Side-chain replacements in a nanobody designed against a DUF5615 protein

A leucine projecting from a helix distinguished the modelled site on the target, a DUF5615 domain-containing protein from Mucilaginibacter, because it met the nanobody's framework as well as its loops. All structures and changes in binding described here came from computation, and none was measured.

Target sequence: MKILLDQNISFRVVALLSGLYETIDHVKSLGLTDASDQTIWDYALVNSYTVITFDSDFIDLATLKGTPPKIIWLRFGNSSNLKIANKLLLNADLIRNFITNEDSGIGFLVID

Starting nanobody: EVQLVESGGGLVQPGGSLRLSCAASGFIPDFYIDGWFRQAPGQEREFVAAISNRRDATDYSDSAEGRFTISRDNAKNTVYLQMNSLKPEDTGVYFCARMFYSPERGPSEVWGQGTQVTVSS

Co-folded model of the target and the binder:
Amino acid sequence: MKILLDQNISFRVVALLSGLYETIDHVKSLGLTDASDQTIWDYALVNSYTVITFDSDFIDLATLKGTPPKIIWLRFGNSSNLKIANKLLLNADLIRNFITNEDSGIGFLVID
Amino acid sequence: EVQLVESGGGLVQPGGSLRLSCAASGFIPDFYIDGWFRQAPGQEREFVAAISNRRDATDYSDSAEGRFTISRDNAKNTVYLQMNSLKPEDTGVYFCARMFYSPERGPSEVWGQGTQVTVSS
Repeated sequence: MKILLDQNISFRVVALLSGLYETIDHVKSLGLTDASDQTIWDYALVNSYTVITFDSDFIDLATLKGTPPKIIWLRFGNSSNLKIANKLLLNADLIRNFITNEDSGIGFLVID
Repeated sequence: EVQLVESGGGLVQPGGSLRLSCAASGFIPDFYIDGWFRQAPGQEREFVAAISNRRDATDYSDSAEGRFTISRDNAKNTVYLQMNSLKPEDTGVYFCARMFYSPERGPSEVWGQGTQVTVSS
């Protein structure tokens, strides 16, 4: 289970959540900071990442291209690193179930 | 049930130091994030520092970075906040909190009672 945080989420959130998931990475650590959404999408597909982002453009890509990769869309607005990390921690079971459920056909999850 | 008890607050002159402690007891989850927060009278509670239990990863507010250090002693189940170079604007009640999820308890956020820090000449 591999999670990739998009540029709109601080790298410090990766640090706070280290050890909660098998792999959690940030686009900055992969050299993808300035990459287009399409490039990040393709990278996540090839490398089996689930993408977490505030950017609704990834939902548009999921609608157009289907799954994988799976997308987790955060809709709770401007937030501190701790608030983002807490939302992901407090929803850990929901996130794990979404990522591992291959039978649903659902390609995105919204966290409000 | 998780319980958190803060201690170490007090009166100190500007430029001084204090070390706050947050002793945790009860259920110990597999993964949690501990945080320090502070609240001045008439203001909202604001984030100061956070630490995760797995890799001791830390994050700080802009006002705390460079002056405060959060740390953890797993043997004592205690989180510390070392506060150096204190300023009058650091005055307030300091709270610790533990955030976690477990199947038995669901999503949980537990707070201590707070400890007063006063920085005054």

Numbering ran sequentially along each chain and did not follow an antibody scheme. That leucine, target L82, initially lay against binder F37 and F47 in the framework, A50 in CDR2 and M99 in CDR3. Each trial was compared with the baseline, the best design up to that point.

Trial 1 made the replacement F31→H in CDR1, and the design ranked far lower. The phenylalanine had rested against target L17, G19, L20 and L89, whereas the histidine variant could not be placed reliably on the target. A smaller, more polar ring probably suited this leucine-lined patch poorly.

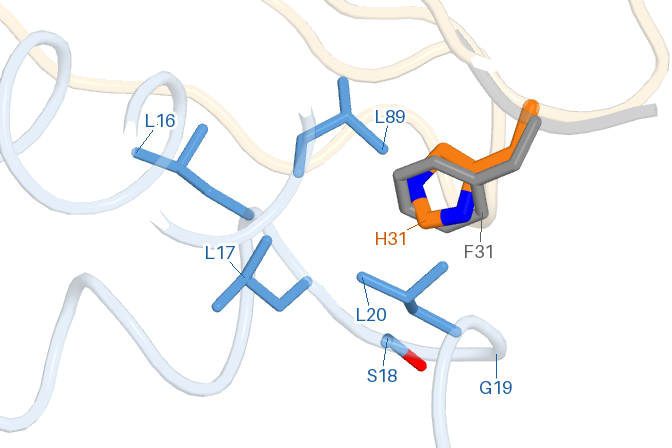
F31→H, with the old side chain in gray, the new one in orange and target residues, including L17, G19, L20 and L89, in blue. Dashes in these pictures mark polar contacts in a single prediction; the description keeps to bonds found in a majority of the models.

In trial 2, F31→W was predicted to weaken binding greatly. No dependable model of the complex emerged. Tryptophan is aromatic and largely nonpolar, so the result suggested that the space among the target leucines also limited the size or shape of the ring.

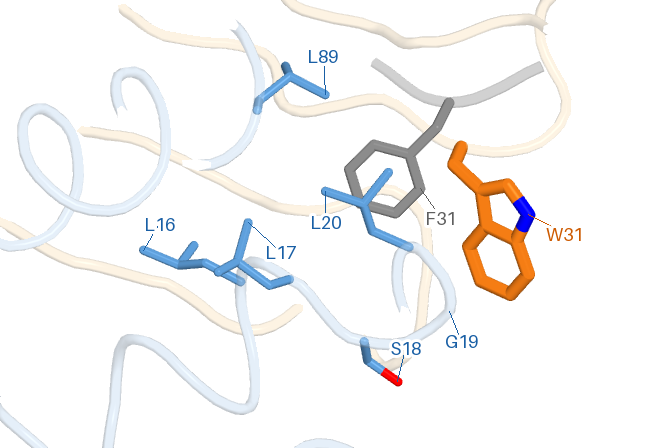
F31→W beside target L17, G19, L20 and L89.

Trial 3 introduced P107→Y in CDR3 and left predicted affinity about the same. Proline had contacted target L90, and tyrosine reached both L89 and L90. Binder Y101 gained contacts with target L89 and A92, while binder I33 shifted from target L89 to L16. The broader contact brought no clear benefit, and proline was retained.

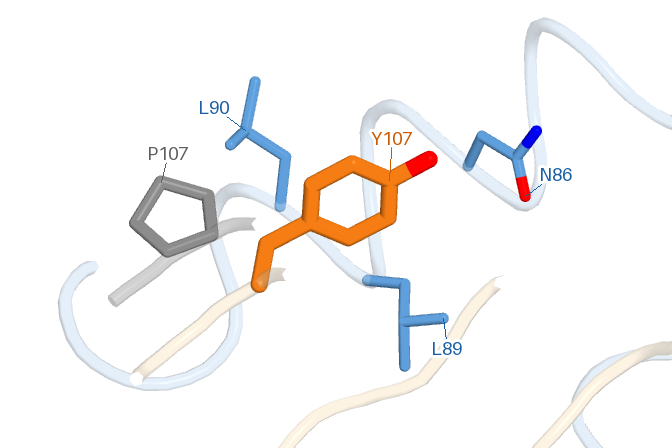
P107→Y with target N86, L89 and L90.

With R54→P in CDR2, trial 4 ranked higher and became the baseline. Arginine had lain against target G19, but proline made no persistent contact, so direct interactions did not explain the gain. Removing a long, charged side chain that had no salt bridge to the target may have helped.

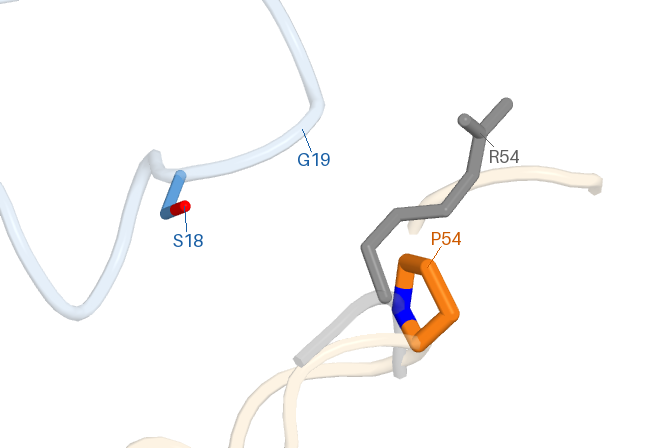
R54→P near target S18 and G19.

Trial 5 tested M99→L in CDR3, and predicted affinity fell. In this baseline methionine touched target N86; leucine kept that contact and added L82. Binder I33 moved from target L89 to L16, and binder D59 gained packing against target N81. The branched leucine may have fitted less comfortably than the flexible methionine, which was kept.

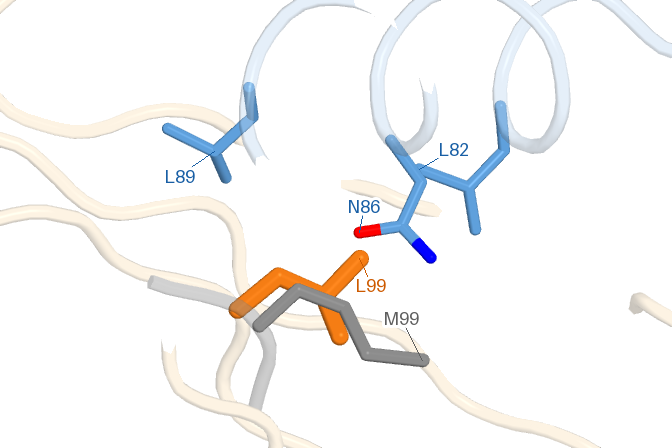
M99→L alongside target L82, N86 and L89.

Trial 6 combined F31→N with R55→Q in CDR2 and ranked far lower. Before the change, binder F31 had occupied the leucine patch, and binder R55 had hydrogen-bonded to target S18 while lying against S18 and G19. Afterwards the binding arrangement was uncertain. Placing a polar amide among leucines was a plausible cause, but the effects of the two replacements could not be separated.

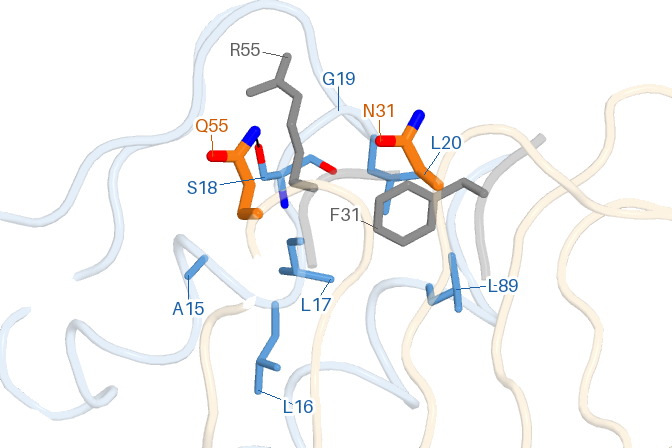
F31→N and R55→Q with target A15 through L20 and L89.

In trial 7, F31→W was applied to the baseline carrying P54, and predicted affinity fell steeply. The phenylalanine's contacts with target L17, G19, L20 and L89 again gave way to an unresolved complex. The altered CDR2 had evidently not made the larger ring acceptable.

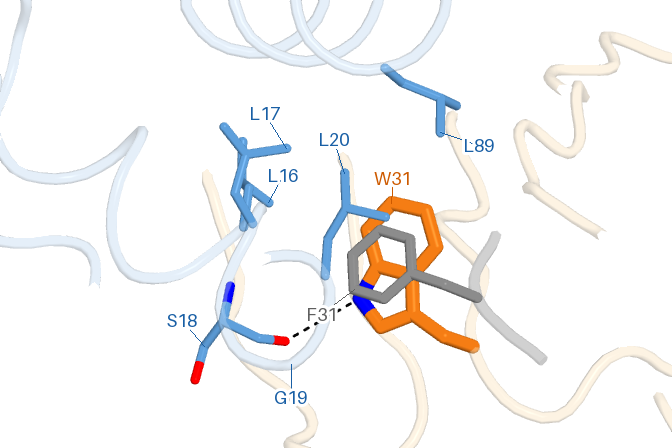
F31→W shown with target L16 through L20 and L89.

The CDR2 replacement A57→L, in trial 8, was predicted to weaken binding severely. The alanine methyl group had sat against target A15, and with leucine the nanobody had no well-defined position. Facing alanines allow two backbones to approach closely, so the larger side chain probably lacked room.

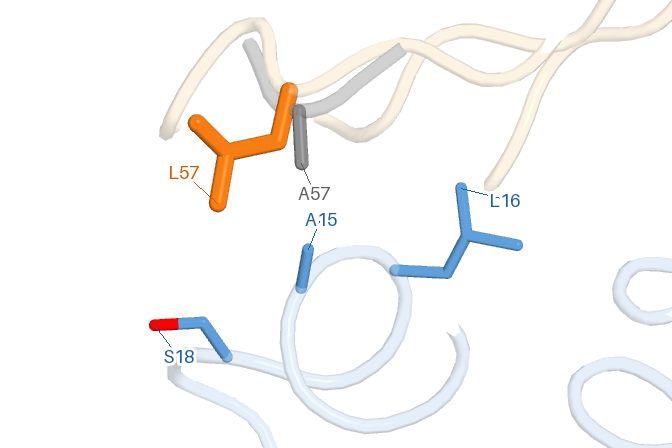
A57→L next to target A15, L16 and S18.

Trial 9 made Y101→F in CDR3, which ranked far below the baseline. Tyrosine had both packed against target D93 and hydrogen-bonded to it, while phenylalanine preserved only the packing. Because the two residues differ by a single hydroxyl, the result pointed to that hydrogen bond as important. Its loss presumably left the acidic D93 beside a ring with no donor to offer.

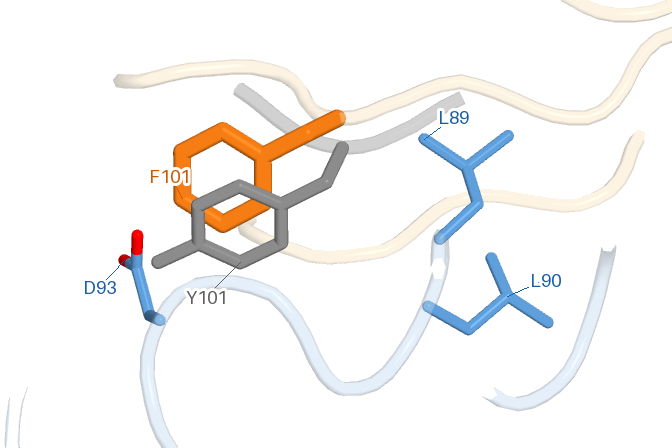
Y101→F with target L89, L90 and D93.

When trial 10 paired D59→S in CDR2 with F100→R in CDR3, predicted affinity fell sharply. Binder D59 had formed a salt bridge with target R12, hydrogen-bonded to N81 and touched L16, whereas binder F100 had only grazed target L89 and L90. The variant yielded no trustworthy complex. Losing the charge pair could have been responsible, as could introducing a charge near the leucines; neither was tested alone.

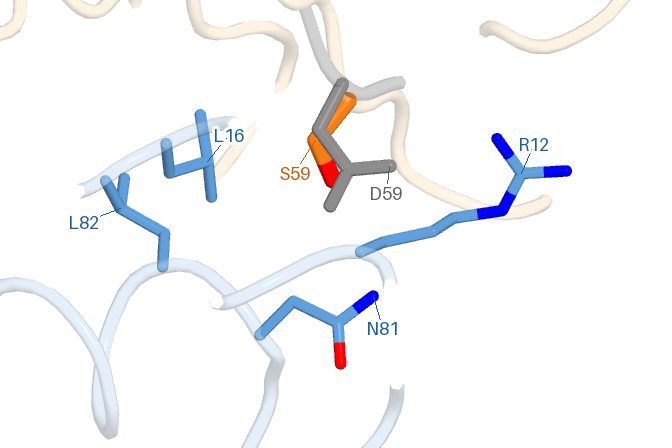
D59→S among target R12, L16, N81 and L82.

Trial 11 brought together I28→T in CDR1 and S108→A in CDR3, and the pair was predicted to strengthen binding. Neither residue at position 28 made lasting contact with the target, and both residues at 108 merely brushed target L90. Elsewhere, binder I33 gained contacts with target L16 and L82, and binder M99 with target L82. The benefit may therefore have been indirect, and it could not be assigned to either replacement. Both were carried forward.

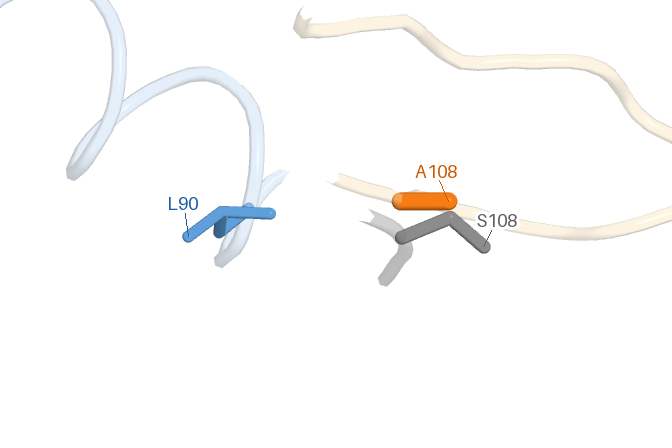
S108→A near target L90.

In trial 12, P54→Y ranked about level with the new baseline. Unlike proline, tyrosine lay against target S18 and G19, but binder R55 lost its packing on S18, and the two effects may have offset each other. Contact from position 54 again appeared dispensable, and proline stayed.

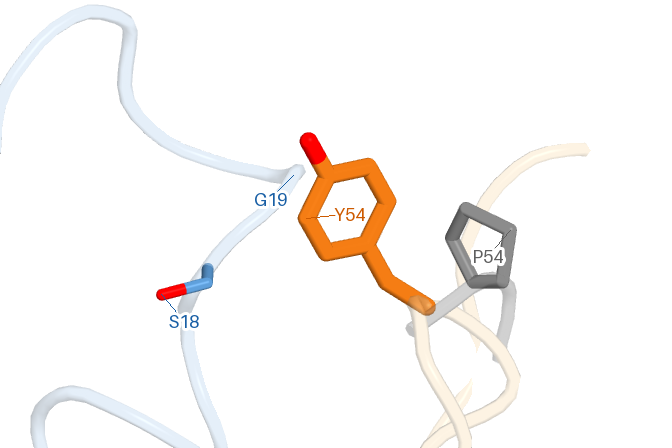
P54→Y beside target S18 and G19.

Trial 13 tested F31→I, and predicted affinity fell by a wide margin. The packing of phenylalanine against target L17, G19, L20 and L89 had no counterpart in the variant, whose placement was uncertain. Hydrophobicity alone thus seemed insufficient. Taken with the earlier replacements here, this suggested that the patch favored a flat, nonpolar ring of phenylalanine's size.

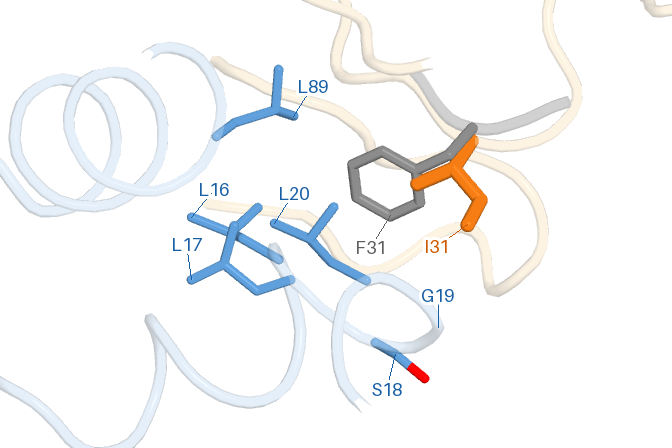
F31→I with target L17, G19, L20 and L89.

After R55→L in trial 14, the design ranked lower. Arginine and leucine both packed against target S18, but binder Y101 lost contact with target L20, and binder E109 lost a hydrogen bond to target N86. Those more distant losses may have contributed, and a purely nonpolar side chain may have been a poor neighbor for the serine and nearby backbone.

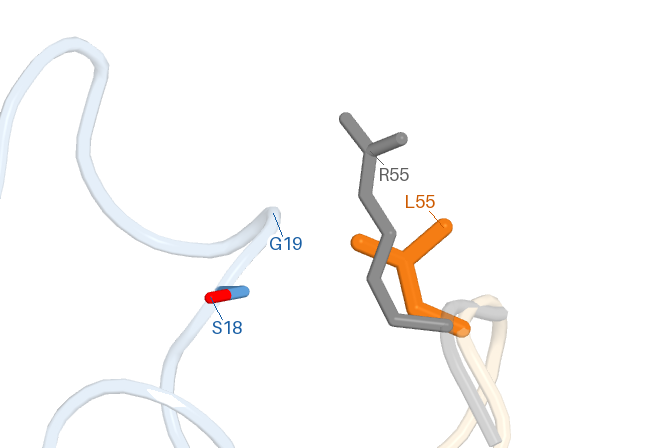
R55→L alongside target S18 and G19.

Trial 15 introduced P107→G, and predicted affinity rose, making this design the baseline. Proline had rested on target L89 and L90, which glycine hardly reached, so the contacts did not account for the improvement. Since tyrosine had added contact here without benefit, backbone freedom may have mattered more than packing, with glycine letting CDR3 settle more favorably.

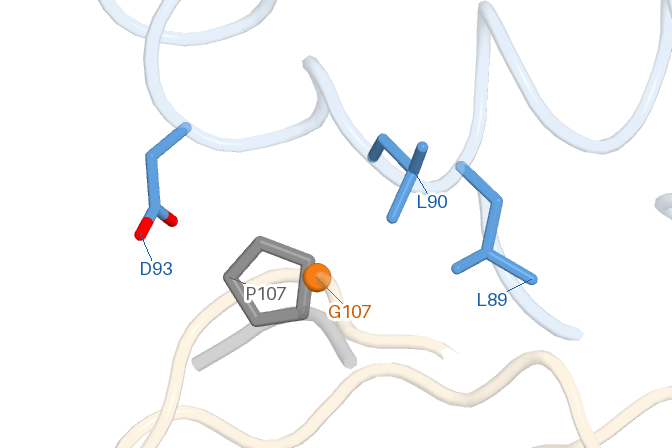
P107→G near target L89, L90 and D93.

In trial 16, R55→S produced no clear change in rank and was not adopted. Arginine had packed against target S18 and, in this baseline, hydrogen-bonded to it. Serine instead bonded to the backbone of target A15, while binder F47 lost contact with target S80. Compared with the leucine result, this suggested that polarity mattered more at position 55 than length or charge.

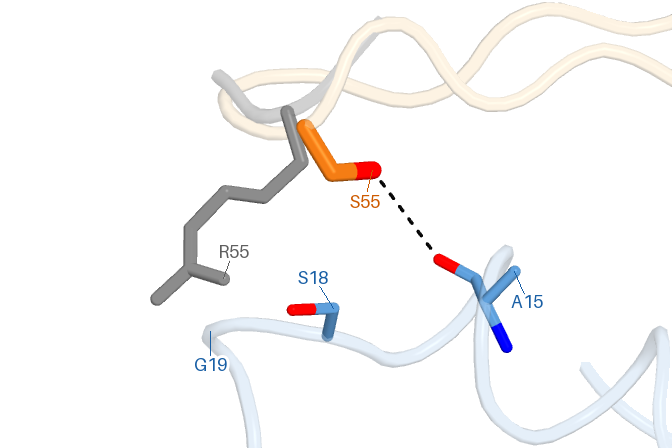
R55→S with target A15, S18 and G19.

The best design overall was that of trial 15, which carried I28→T, R54→P, P107→G and S108→A. It ranked far higher than the starting nanobody, and its interface was predicted with confidence.

Final nanobody: EVQLVESGGGLVQPGGSLRLSCAASGFTPDFYIDGWFRQAPGQEREFVAAISNPRDATDYSDSAEGRFTISRDNAKNTVYLQMNSLKPEDTGVYFCARMFYSPERGGAEVWGQGTQVTVSS

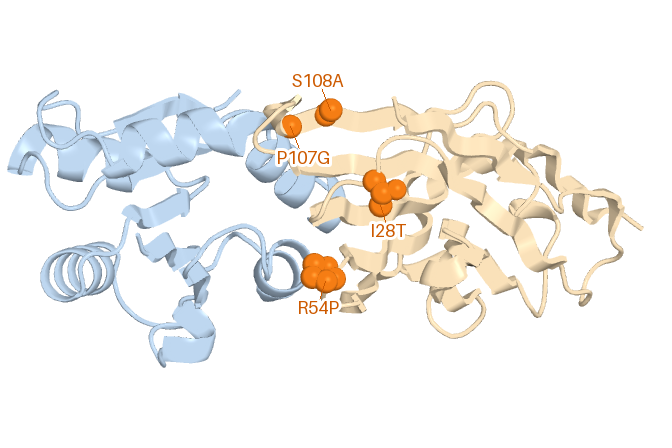
The whole final complex, with the target in pale blue, the binder in pale orange and the side chains that differ from the start as orange spheres.

Against this target, the predictions favored close nonpolar packing on the leucines, supported by specific polar partners. Binder position 31 was best served by phenylalanine against target L17, G19, L20 and L89, and position 57 by a small alanine opposite target A15. Binder I33, F37, F47, A50 and M99 surrounded target L82; of these only position 99 was varied, and methionine was preferred to leucine.

Among the polar contacts, the predictions most clearly favored tyrosine at binder position 101, which in the final model hydrogen-bonded to target D93 and R96 and also lay against L20, L89 and A92. Binder position 55 accepted either arginine or serine as a hydrogen-bonding residue. Binder D59 paired with target R12 and N81, and binder E109 with target N86, so both appeared worth preserving, although neither contribution was isolated.

The predictions argued against changing the size, shape or polarity of binder residue 31, adding bulk at 57, removing the hydroxyl at 101, or placing leucine at 55 or 99. They favored keeping the main contacts intact and adjusting the loops around them, with proline at 54, glycine at 107, and threonine at 28 together with alanine at 108, all of which touched the target lightly or not at all.